The target is deoxyribonucleoside 5-monophosphate phosphatase from Enterobacteriaceae, possibly a single domain of it.

Target sequence: MTWISTFTGRHFNYTAPSVDDVDIHDIAHHLSLINRFCGATHWPYSVAQHSIGASYLVPPEFAFEALMHDAHEAYVSDMMSPLKLLLPDYQRVENNVEVIVRLRYGLPLKTIYGHPRFCNTDF

Starting nanobody, numbered sequentially along the chain: EVQLVESGGGLVQAGDSLRLSCTASGRTSDDYVAAWFRQAPGKEREFVSVILVSNGITDYADSVRGRFSISADSAKNTVYLQMNSLKPEDTAVYYCAVGPEDRGYSPRYRRYYDHWGQGTQVTVSS

Predicted complex (target, then binder):
């Protein structure tokens, strides 16, 4: 079994992900319940809160991309970068899910690295 | 120096199937984004489908989803568009396009792509 049921009851398949399996209500709900830093904060700090904050740190024309930059974590959770480096299979699945979400919302496949204001990343 | 040649267009009846091919020459990379766009008379060139050749991920315009299928054969440097259940509204010149991965745009947009074919006509009669 390589799929999960989402909050809205959709099936999301990790080995054959589809743009059609992505739903914004699942993303918002899941991200509001996933905390950053493996919970190593004094207060709950969700990926949803982080995403909103990131959207305010960039020029308005990039705000939607910043808001959605971690949207794929609704399906693969928030994993610390040092741990990802030990888990190449997870990284492969995460990358594929990220591409699917970016296609769903018409986003660039990569963050624009050359733009100074967006490259000011506390992400 | 990259050249793209489309083939497989023609005149068909509504409900028929047709398969387009796009062969690239002069390519130096195994990783690329390939897409099909189409342009009907008097309209803007519009997105049809895309494939990321490196991982096989695909996407489609809503108007063709479930009817069209994009695929690639890396050994032949060829991208295909299988078009099933054709409708008169699918009548257009179909263009293939390629661009690198790692662009600052969505691959659904025309400006993502560096190289375009000359187009192949598809006509679907009712």
């Amino acid at each position: 079994m390589t799929w999960i049921s989402t909050f809205t009851g959709r099936h999301f398949n990790y080995t054959a992900p589809s743009v059609d399996d992505v739903d914004i209500h699942d993303i918002a709900h899941h991200l509001s319940l996933i905390n950053r830093f493996c919970g190593a904060t004094h207060w709950p700090y969700s990926v949803a809160q982080h995403s909103i904050g990131a959207s305010y740190l960039v020029p308005p024309e990039f705000a939607f991309e910043a808001l959605m930059h971690d949207a794929h974590e609704a399906y693969v959770s928030d994993m610390m970068s040092p741990l990802k480096l030990l888990l190449p299979d997870y990284q492969r699945v995460e990358n594929n899910v990220e591409v699917i979400v970016r296609l769903r919302y018409g986003l660039p496949l990569k963050t624009i690295y050359g733009h100074p204001r967006f490259c000011n990343t506390d992400f | 120096e990259v050249q793209l040649v489309e083939s497989g267009g023609g005149l068909v009846q509504a409900g028929d199937s047709l398969r387009l091919s796009c062969t690239a020459s002069g390519r130096t990379s195994d990783d690329y984004v390939a897409a099909w766009f189409r342009q009907a008379p008097g309209k803007e060139r519009e997105f049809v489908s895309v494939i990321l050749v490196s991982n096989g991920i695909t996407d489609y315009a809503d108007s063709v989803r479930g009817r069209f299928s994009i695929s690639a054969d890396s050994a032949k440097n060829t991208v295909y568009l299988q078009m099933n259940s054709l409708k008169p509204e699918d009548t257009a010149v179909y263009y293939c396009a390629v661009g690198p991965e790692d662009r600052g745009y969505s691959p659904r947009y025309r400006r993502y792509y560096d190289h375009w074919g000359q187009g192949t006509q598809v006509t679907v009669s009712s």

All complexes described here are computer models, and the binding outcomes drawn from them are predictions rather than measurements.

## Round 1

E101Y + Y109D alters the binder's CDR3, where Glu101 has no stable target contact and Tyr109 grazes the target's Gly106. The variant is predicted to bind more tightly and becomes the template. Tyr101 reaches the edge of the target's Val99 and Leu109, while Asp109 makes no lasting contact. An aromatic ring plausibly suits these nonpolar neighbors better than a carboxylate, although either substitution could be responsible.

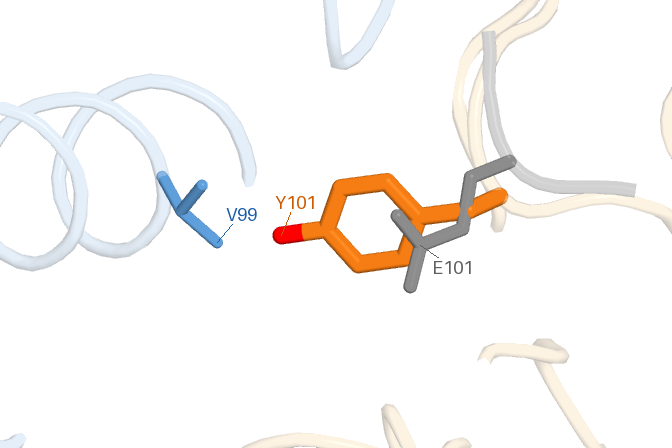
E101Y near the target's Val99, with the old side chain gray, the new one orange and target residues blue. In every panel, a dashed line is a polar contact in that particular model; only those that persist from model to model count as bonds in the text.

## Round 2

V33R + D102T replaces a CDR1 valine without stable target contacts and a CDR3 aspartate that forms a salt bridge with the target's Lys110. Predicted affinity falls sharply, and no reliable pose emerges. Threonine cannot keep the ion pair, but the bulky, charged Arg33 might instead disturb the binder's own loops.

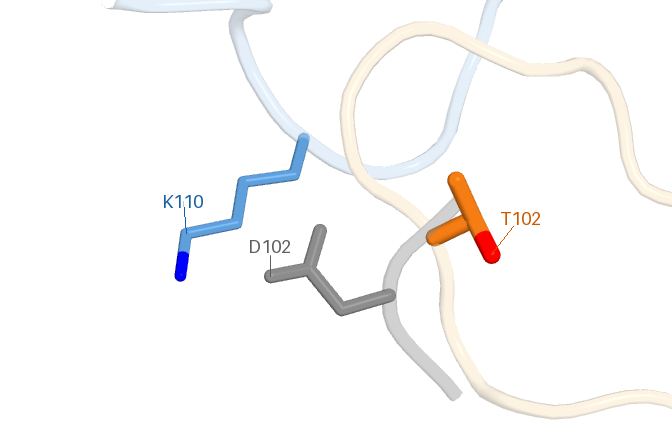
D102T and the target's Lys110, with the variant superposed on the template's pose.

## Round 3

In D59N + Y105T, the CDR2 aspartate lies against the target's Val19 and Leu103, and the CDR3 tyrosine skims target residues Leu107 to Leu109. By the model, this pair is much less likely to bind. With no trustworthy complex to inspect, the loss cannot be traced to either change.

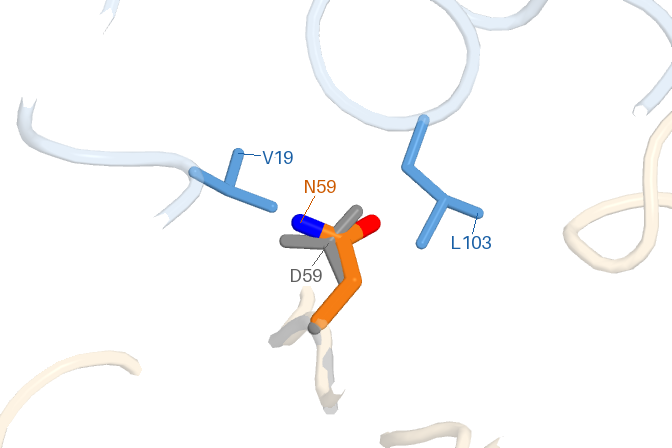
D59N beside the target's Val19 and Leu103.

## Round 4

V53L + D59N + S106P changes the binder's noncontacting Val53 in CDR2, Asp59 again, and Ser106 in CDR3, which rests on the target's Gly106 and Leu107. Predicted affinity is essentially unchanged, so the template stays. Asn59 adds a hydrogen bond to the backbone of target Leu103, and Pro106 extends its packing to target Pro108. Binder Tyr101 settles on target Leu109, but framework Arg65 stops packing against target Asp20, so gains and losses may cancel.

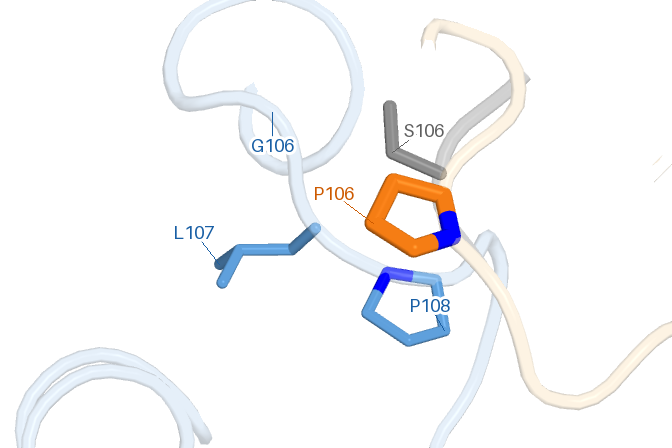
S106P alongside the target's Gly106, Leu107 and Pro108.

## Round 5

G99L + R103S falls within CDR3, where Gly99 makes no steady contact and Arg103 brushes target residues Pro108 to Lys110. The combination is predicted to diminish binding. Leu99 finds no partner, Ser103 only grazes target Ile112, and binder Ser106 loses its packing on target Gly106 and Leu107. A shift in CDR3 may therefore be the cause.

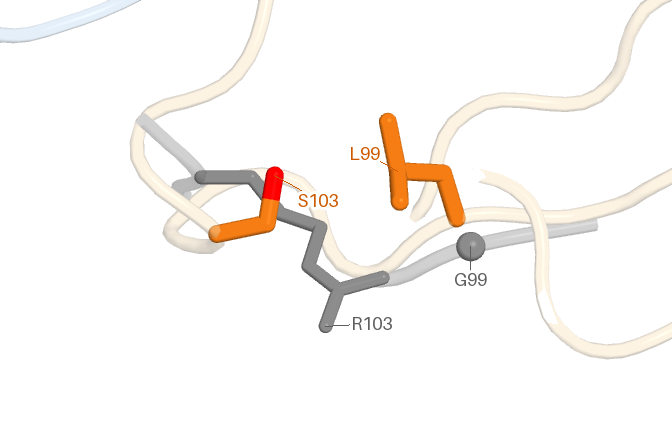
R103S and G99L, with no target residue near enough to draw.

## Round 6

G99L + S106P + R108L revisits binder Gly99 and Ser106 and replaces CDR3 Arg108, which lightly touches the target's Leu103 and Gly106. Predicted affinity decreases. Pro106 sits on target Leu107 and Pro108, Leu108 skims target Leu103, and binder Gly104 gains a backbone hydrogen bond with target Leu109. Packing on target Lys110 passes from binder Asp102 to Tyr101. These contacts offer no clear explanation for the decline.

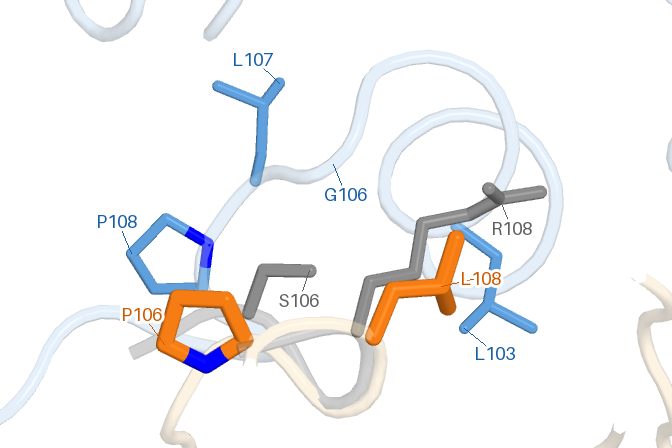
S106P and R108L with the target's Leu103, Gly106, Leu107 and Pro108.

## Round 7

Y101I + S106F + R108L exchanges the binder tyrosine bordering target Val99 and Leu109, together with the serine and arginine near target Gly106. The variant is predicted to bind far more weakly and has no dependable pose. Phenylalanine may be too large for a site so close to the target's loop, though losing the Tyr101 ring could also matter.

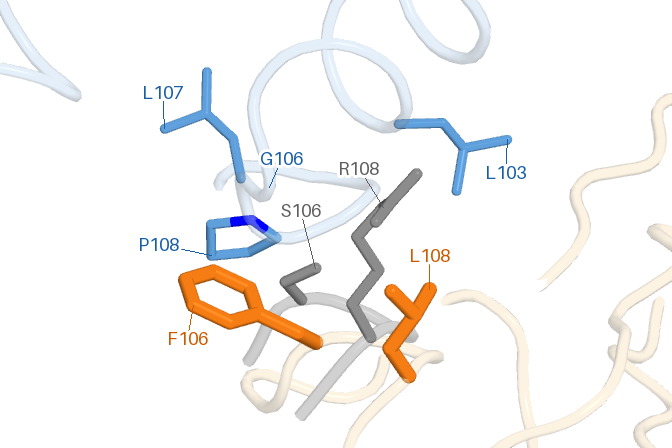
S106F and R108L near the target's Leu103, Gly106, Leu107 and Pro108.

## Round 8

N55Q + G104N + Y105F involves three marginal binder contacts: CDR2 Asn55 with target Asn96, CDR3 Gly104 with target Pro108 and Ile112, and Tyr105 with target Leu107 to Leu109. Predicted affinity holds steady, and the template is retained. Gln55 and Phe105 remain peripheral. Asn104 hydrogen-bonds to target His115, a gain perhaps offset by binder Ser106 slipping off target Leu107.

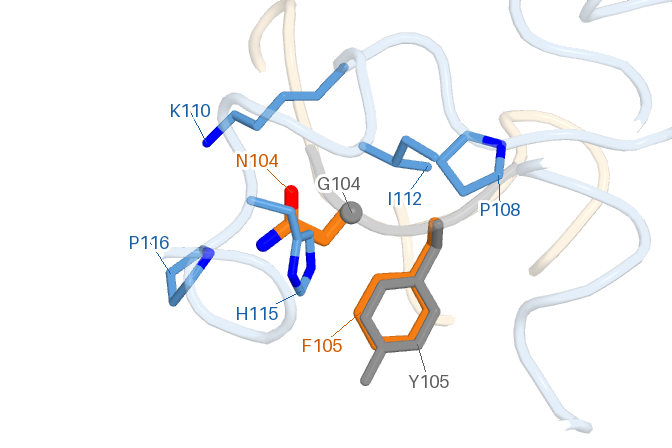
G104N and Y105F with the target's Pro108, Lys110, Ile112, His115 and Pro116.

## Round 9

G104T + Y105G + P107S changes two of those light contacts along with binder Pro107, which lies against the target's Leu103 and Leu109. Predicted affinity drops steeply, and the model cannot place the binder with confidence. Serine gives up both the nonpolar ring and the backbone restraint of proline, a plausible cause that the accompanying substitutions leave unproven.

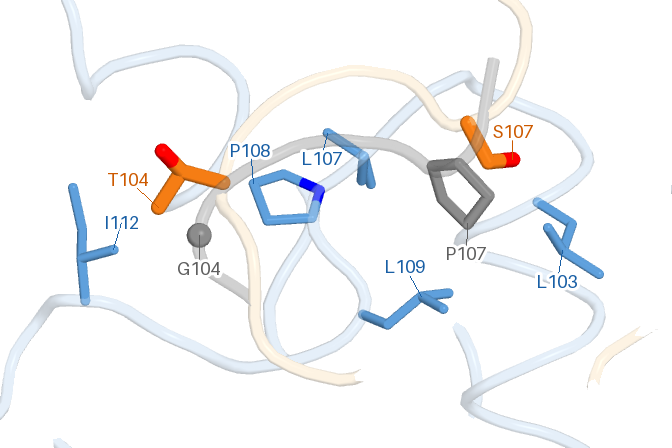
G104T and P107S with the target's Leu103, Leu107, Pro108, Leu109 and Ile112.

## Round 10

N55I + D102K + S106T alters the binder residues facing target Asn96, Lys110 and Gly106, respectively, and reverses the charge of the salt-bridging aspartate. The variant is about as likely to bind as the template, by the model, and is not adopted. The pose shifts, leaving all three new side chains with only light contacts. Binder Tyr101 now packs against target Leu109 and Ile112 and hydrogen-bonds to the backbone of Lys110, apparently compensating for the lost salt bridge.

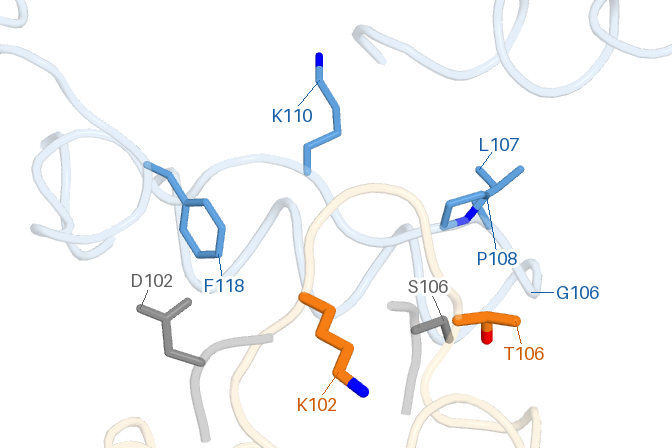
S106T and D102K with the target's Gly106, Leu107, Pro108, Lys110 and Phe118.

## Round 11

G99I + R103S + Y112N returns to binder Gly99 and Arg103 and also replaces CDR3 Tyr112, which grazes target Leu109. This variant is predicted to bind more weakly. Ile99 and Ser103 make no stable contact, and Asn112 just reaches target Arg117. As in round 5, binder Ser106 leaves target Gly106 and Leu107. Both rounds share R103S, suggesting that the arginine helps position CDR3, although both also enlarge binder residue 99.

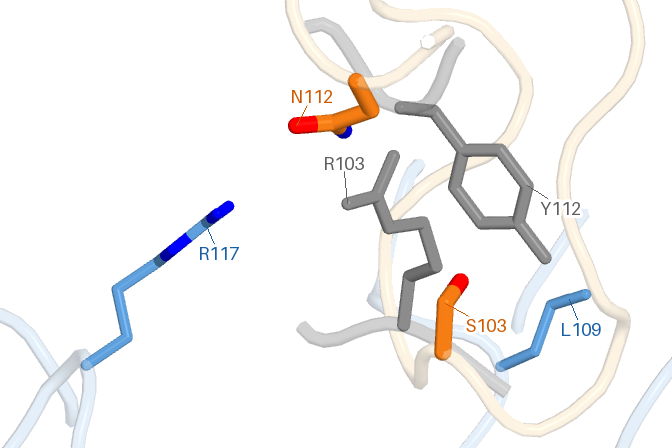
R103S and Y112N with the target's Leu109 and Arg117.

## Round 12

D59N + Y101F + Y105N changes the binder aspartate on target Val19 and Leu103 and both tyrosines near target Leu109. The set is predicted to diminish binding greatly, and no credible pose is found. Since Asn59 is tolerated in round 4, the tyrosine substitutions are the likelier suspects, alone or in combination with it.

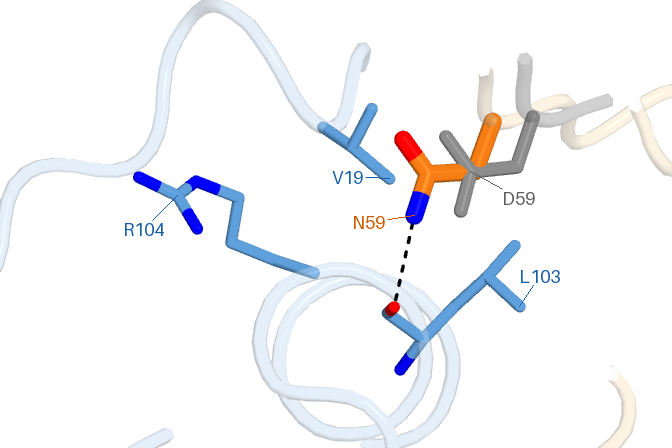
D59N near the target's Val19, Leu103 and Arg104.

## Round 13

L52V + S106P + R108L shortens the CDR2 leucine that packs against target Leu109 and repeats two substitutions beside target Gly106. Predicted affinity rises, making this the new template. Val52 and Leu108 touch the target only lightly, while Pro106 covers target Gly106 to Pro108. Binder Tyr101 packs on target Val99 and Leu109, and the backbone of binder Gly104 hydrogen-bonds to target Arg117. Binder Arg65 and Asp102 lose their packing on target Asp20 and Lys110.

Round 6 differs only in having G99L instead of L52V, so the shared pair does not by itself ensure a gain. The smaller valine may leave more room for Tyr101.

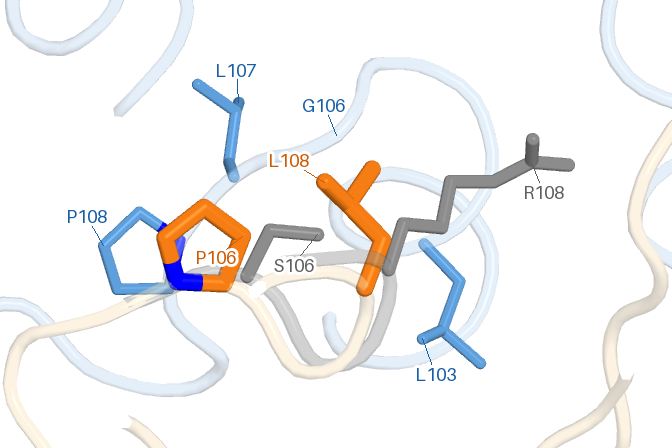
S106P and R108L beside the target's Leu103, Gly106, Leu107 and Pro108.

## Round 14

D102I + P106N + L108N replaces binder Asp102, now only skimming target Lys110 and Ile112, and the proline and leucine next to target Gly106. By the model, binding becomes far less likely, with no well-defined pose. Two polar amides may fit this largely nonpolar stretch poorly, and removing proline may loosen CDR3, but a role for Ile102 cannot be excluded.

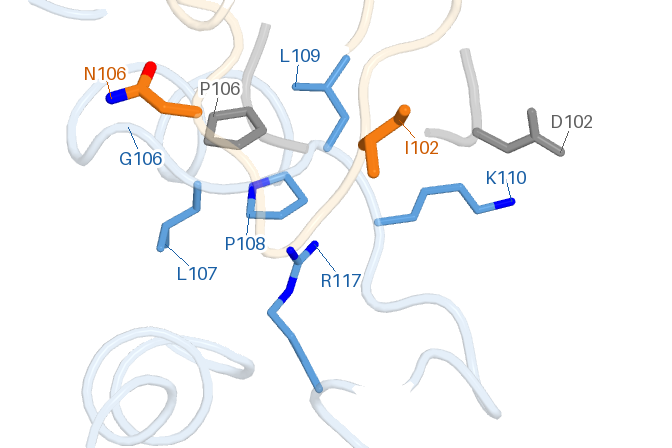
P106N and D102I, superposed on the template's pose, with the target's Gly106, Leu107, Pro108, Leu109, Lys110 and Arg117.

## Round 15

D59N + G99L + Y105T combines changes at binder Asp59, on target Val19 and Leu103, the noncontacting Gly99, and Tyr105, which brushes target Pro108 and Arg117. The combination is predicted to boost binding and becomes the template. Asn59 keeps its packing and hydrogen-bonds to the backbone of target Leu103, as a neutral amide donor can. Leu99 has no steady contact, and Thr105 grazes target Pro108. Binder Val50 and Leu108 now pack against target Leu103 and Gly106, respectively, while binder Asn55 and Ile57 release target Asn96, and Tyr101 leaves target Val99.

All three substitutions appear earlier in variants with lower predicted affinity, so their value seems to depend on the surrounding sequence.

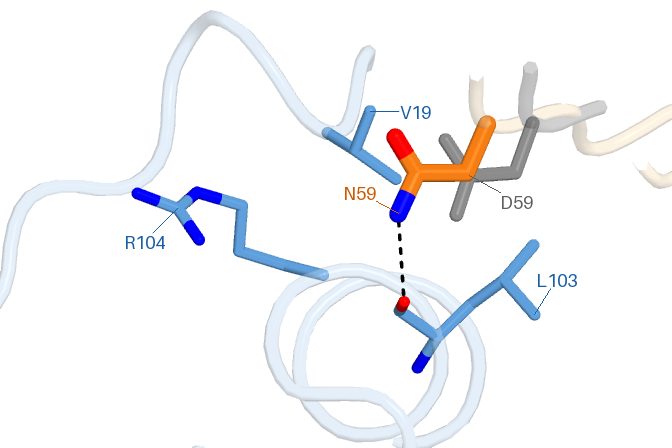
D59N with the target's Val19, Leu103 and Arg104.

## Round 16

V50A + P106V changes the CDR2 valine resting on target Leu103 and the CDR3 proline resting on target Pro108. Predicted affinity decreases markedly, and the binder has no convincing placement. Alanine may be too short to reach the leucine, and valine lacks proline's backbone constraint, but the two effects cannot be separated.

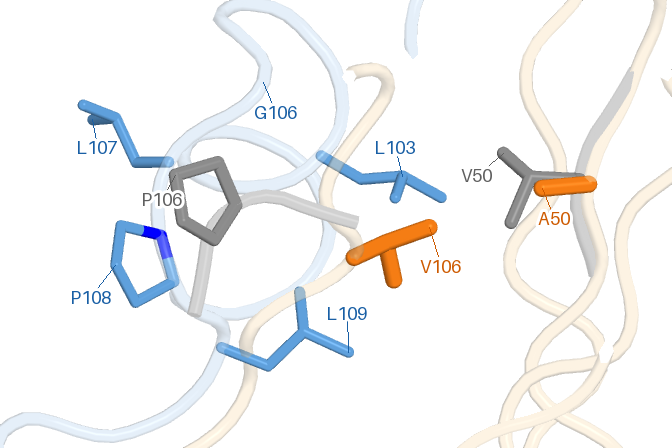
P106V and V50A, superposed on the template's pose, with the target's Leu103, Gly106, Leu107, Pro108 and Leu109.

## The resulting design

The best design is that of round 15, carrying L52V + D59N + G99L + E101Y + Y105T + S106P + R108L + Y109D. It is predicted to bind far more tightly than the starting nanobody, with moderate confidence in the modeled interface.

Final sequence: EVQLVESGGGLVQAGDSLRLSCTASGRTSDDYVAAWFRQAPGKEREFVSVIVVSNGITNYADSVRGRFSISADSAKNTVYLQMNSLKPEDTAVYYCAVLPYDRGTPPLDRRYYDHWGQGTQVTVSS

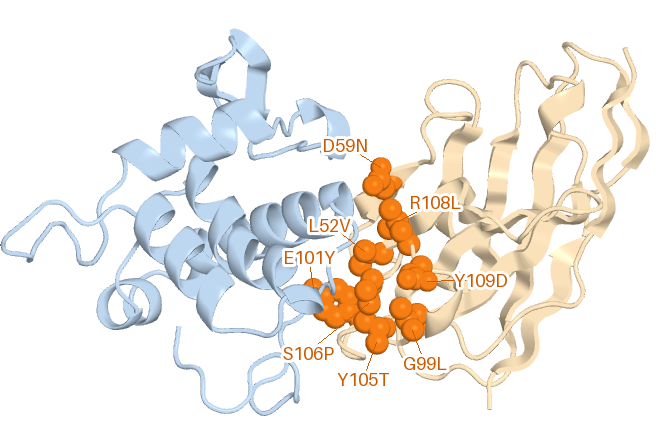
The final complex, with the target pale blue, the binder pale orange and side chains that differ from the start as orange spheres.

The predictions favor mainly nonpolar coverage of the target's Val99, Ile100 and Leu103 helix and the loop that follows. In CDR2, aliphatic Val50 meets target Leu103, and Ile57 covers target Val99 and Ile100. Binder Asn59 packs against target Val19 and Leu103 and supplies a backbone-directed hydrogen bond, while framework Arg65 pairs with target Asp20. In CDR3, the models favor Tyr101 and Pro107 against target Leu109, a compact Pro106 against target Pro108, and Leu108 beside target Gly106. A salt bridge to target Lys110 appears dispensable.

The predictions argue against replacing binder Tyr101, Arg103 or Pro107, shrinking Val50, placing arginine at binder position 33, or putting phenylalanine, asparagine or valine at binder position 106. Each caution rests on combined substitutions, so it is best rechecked on any new template.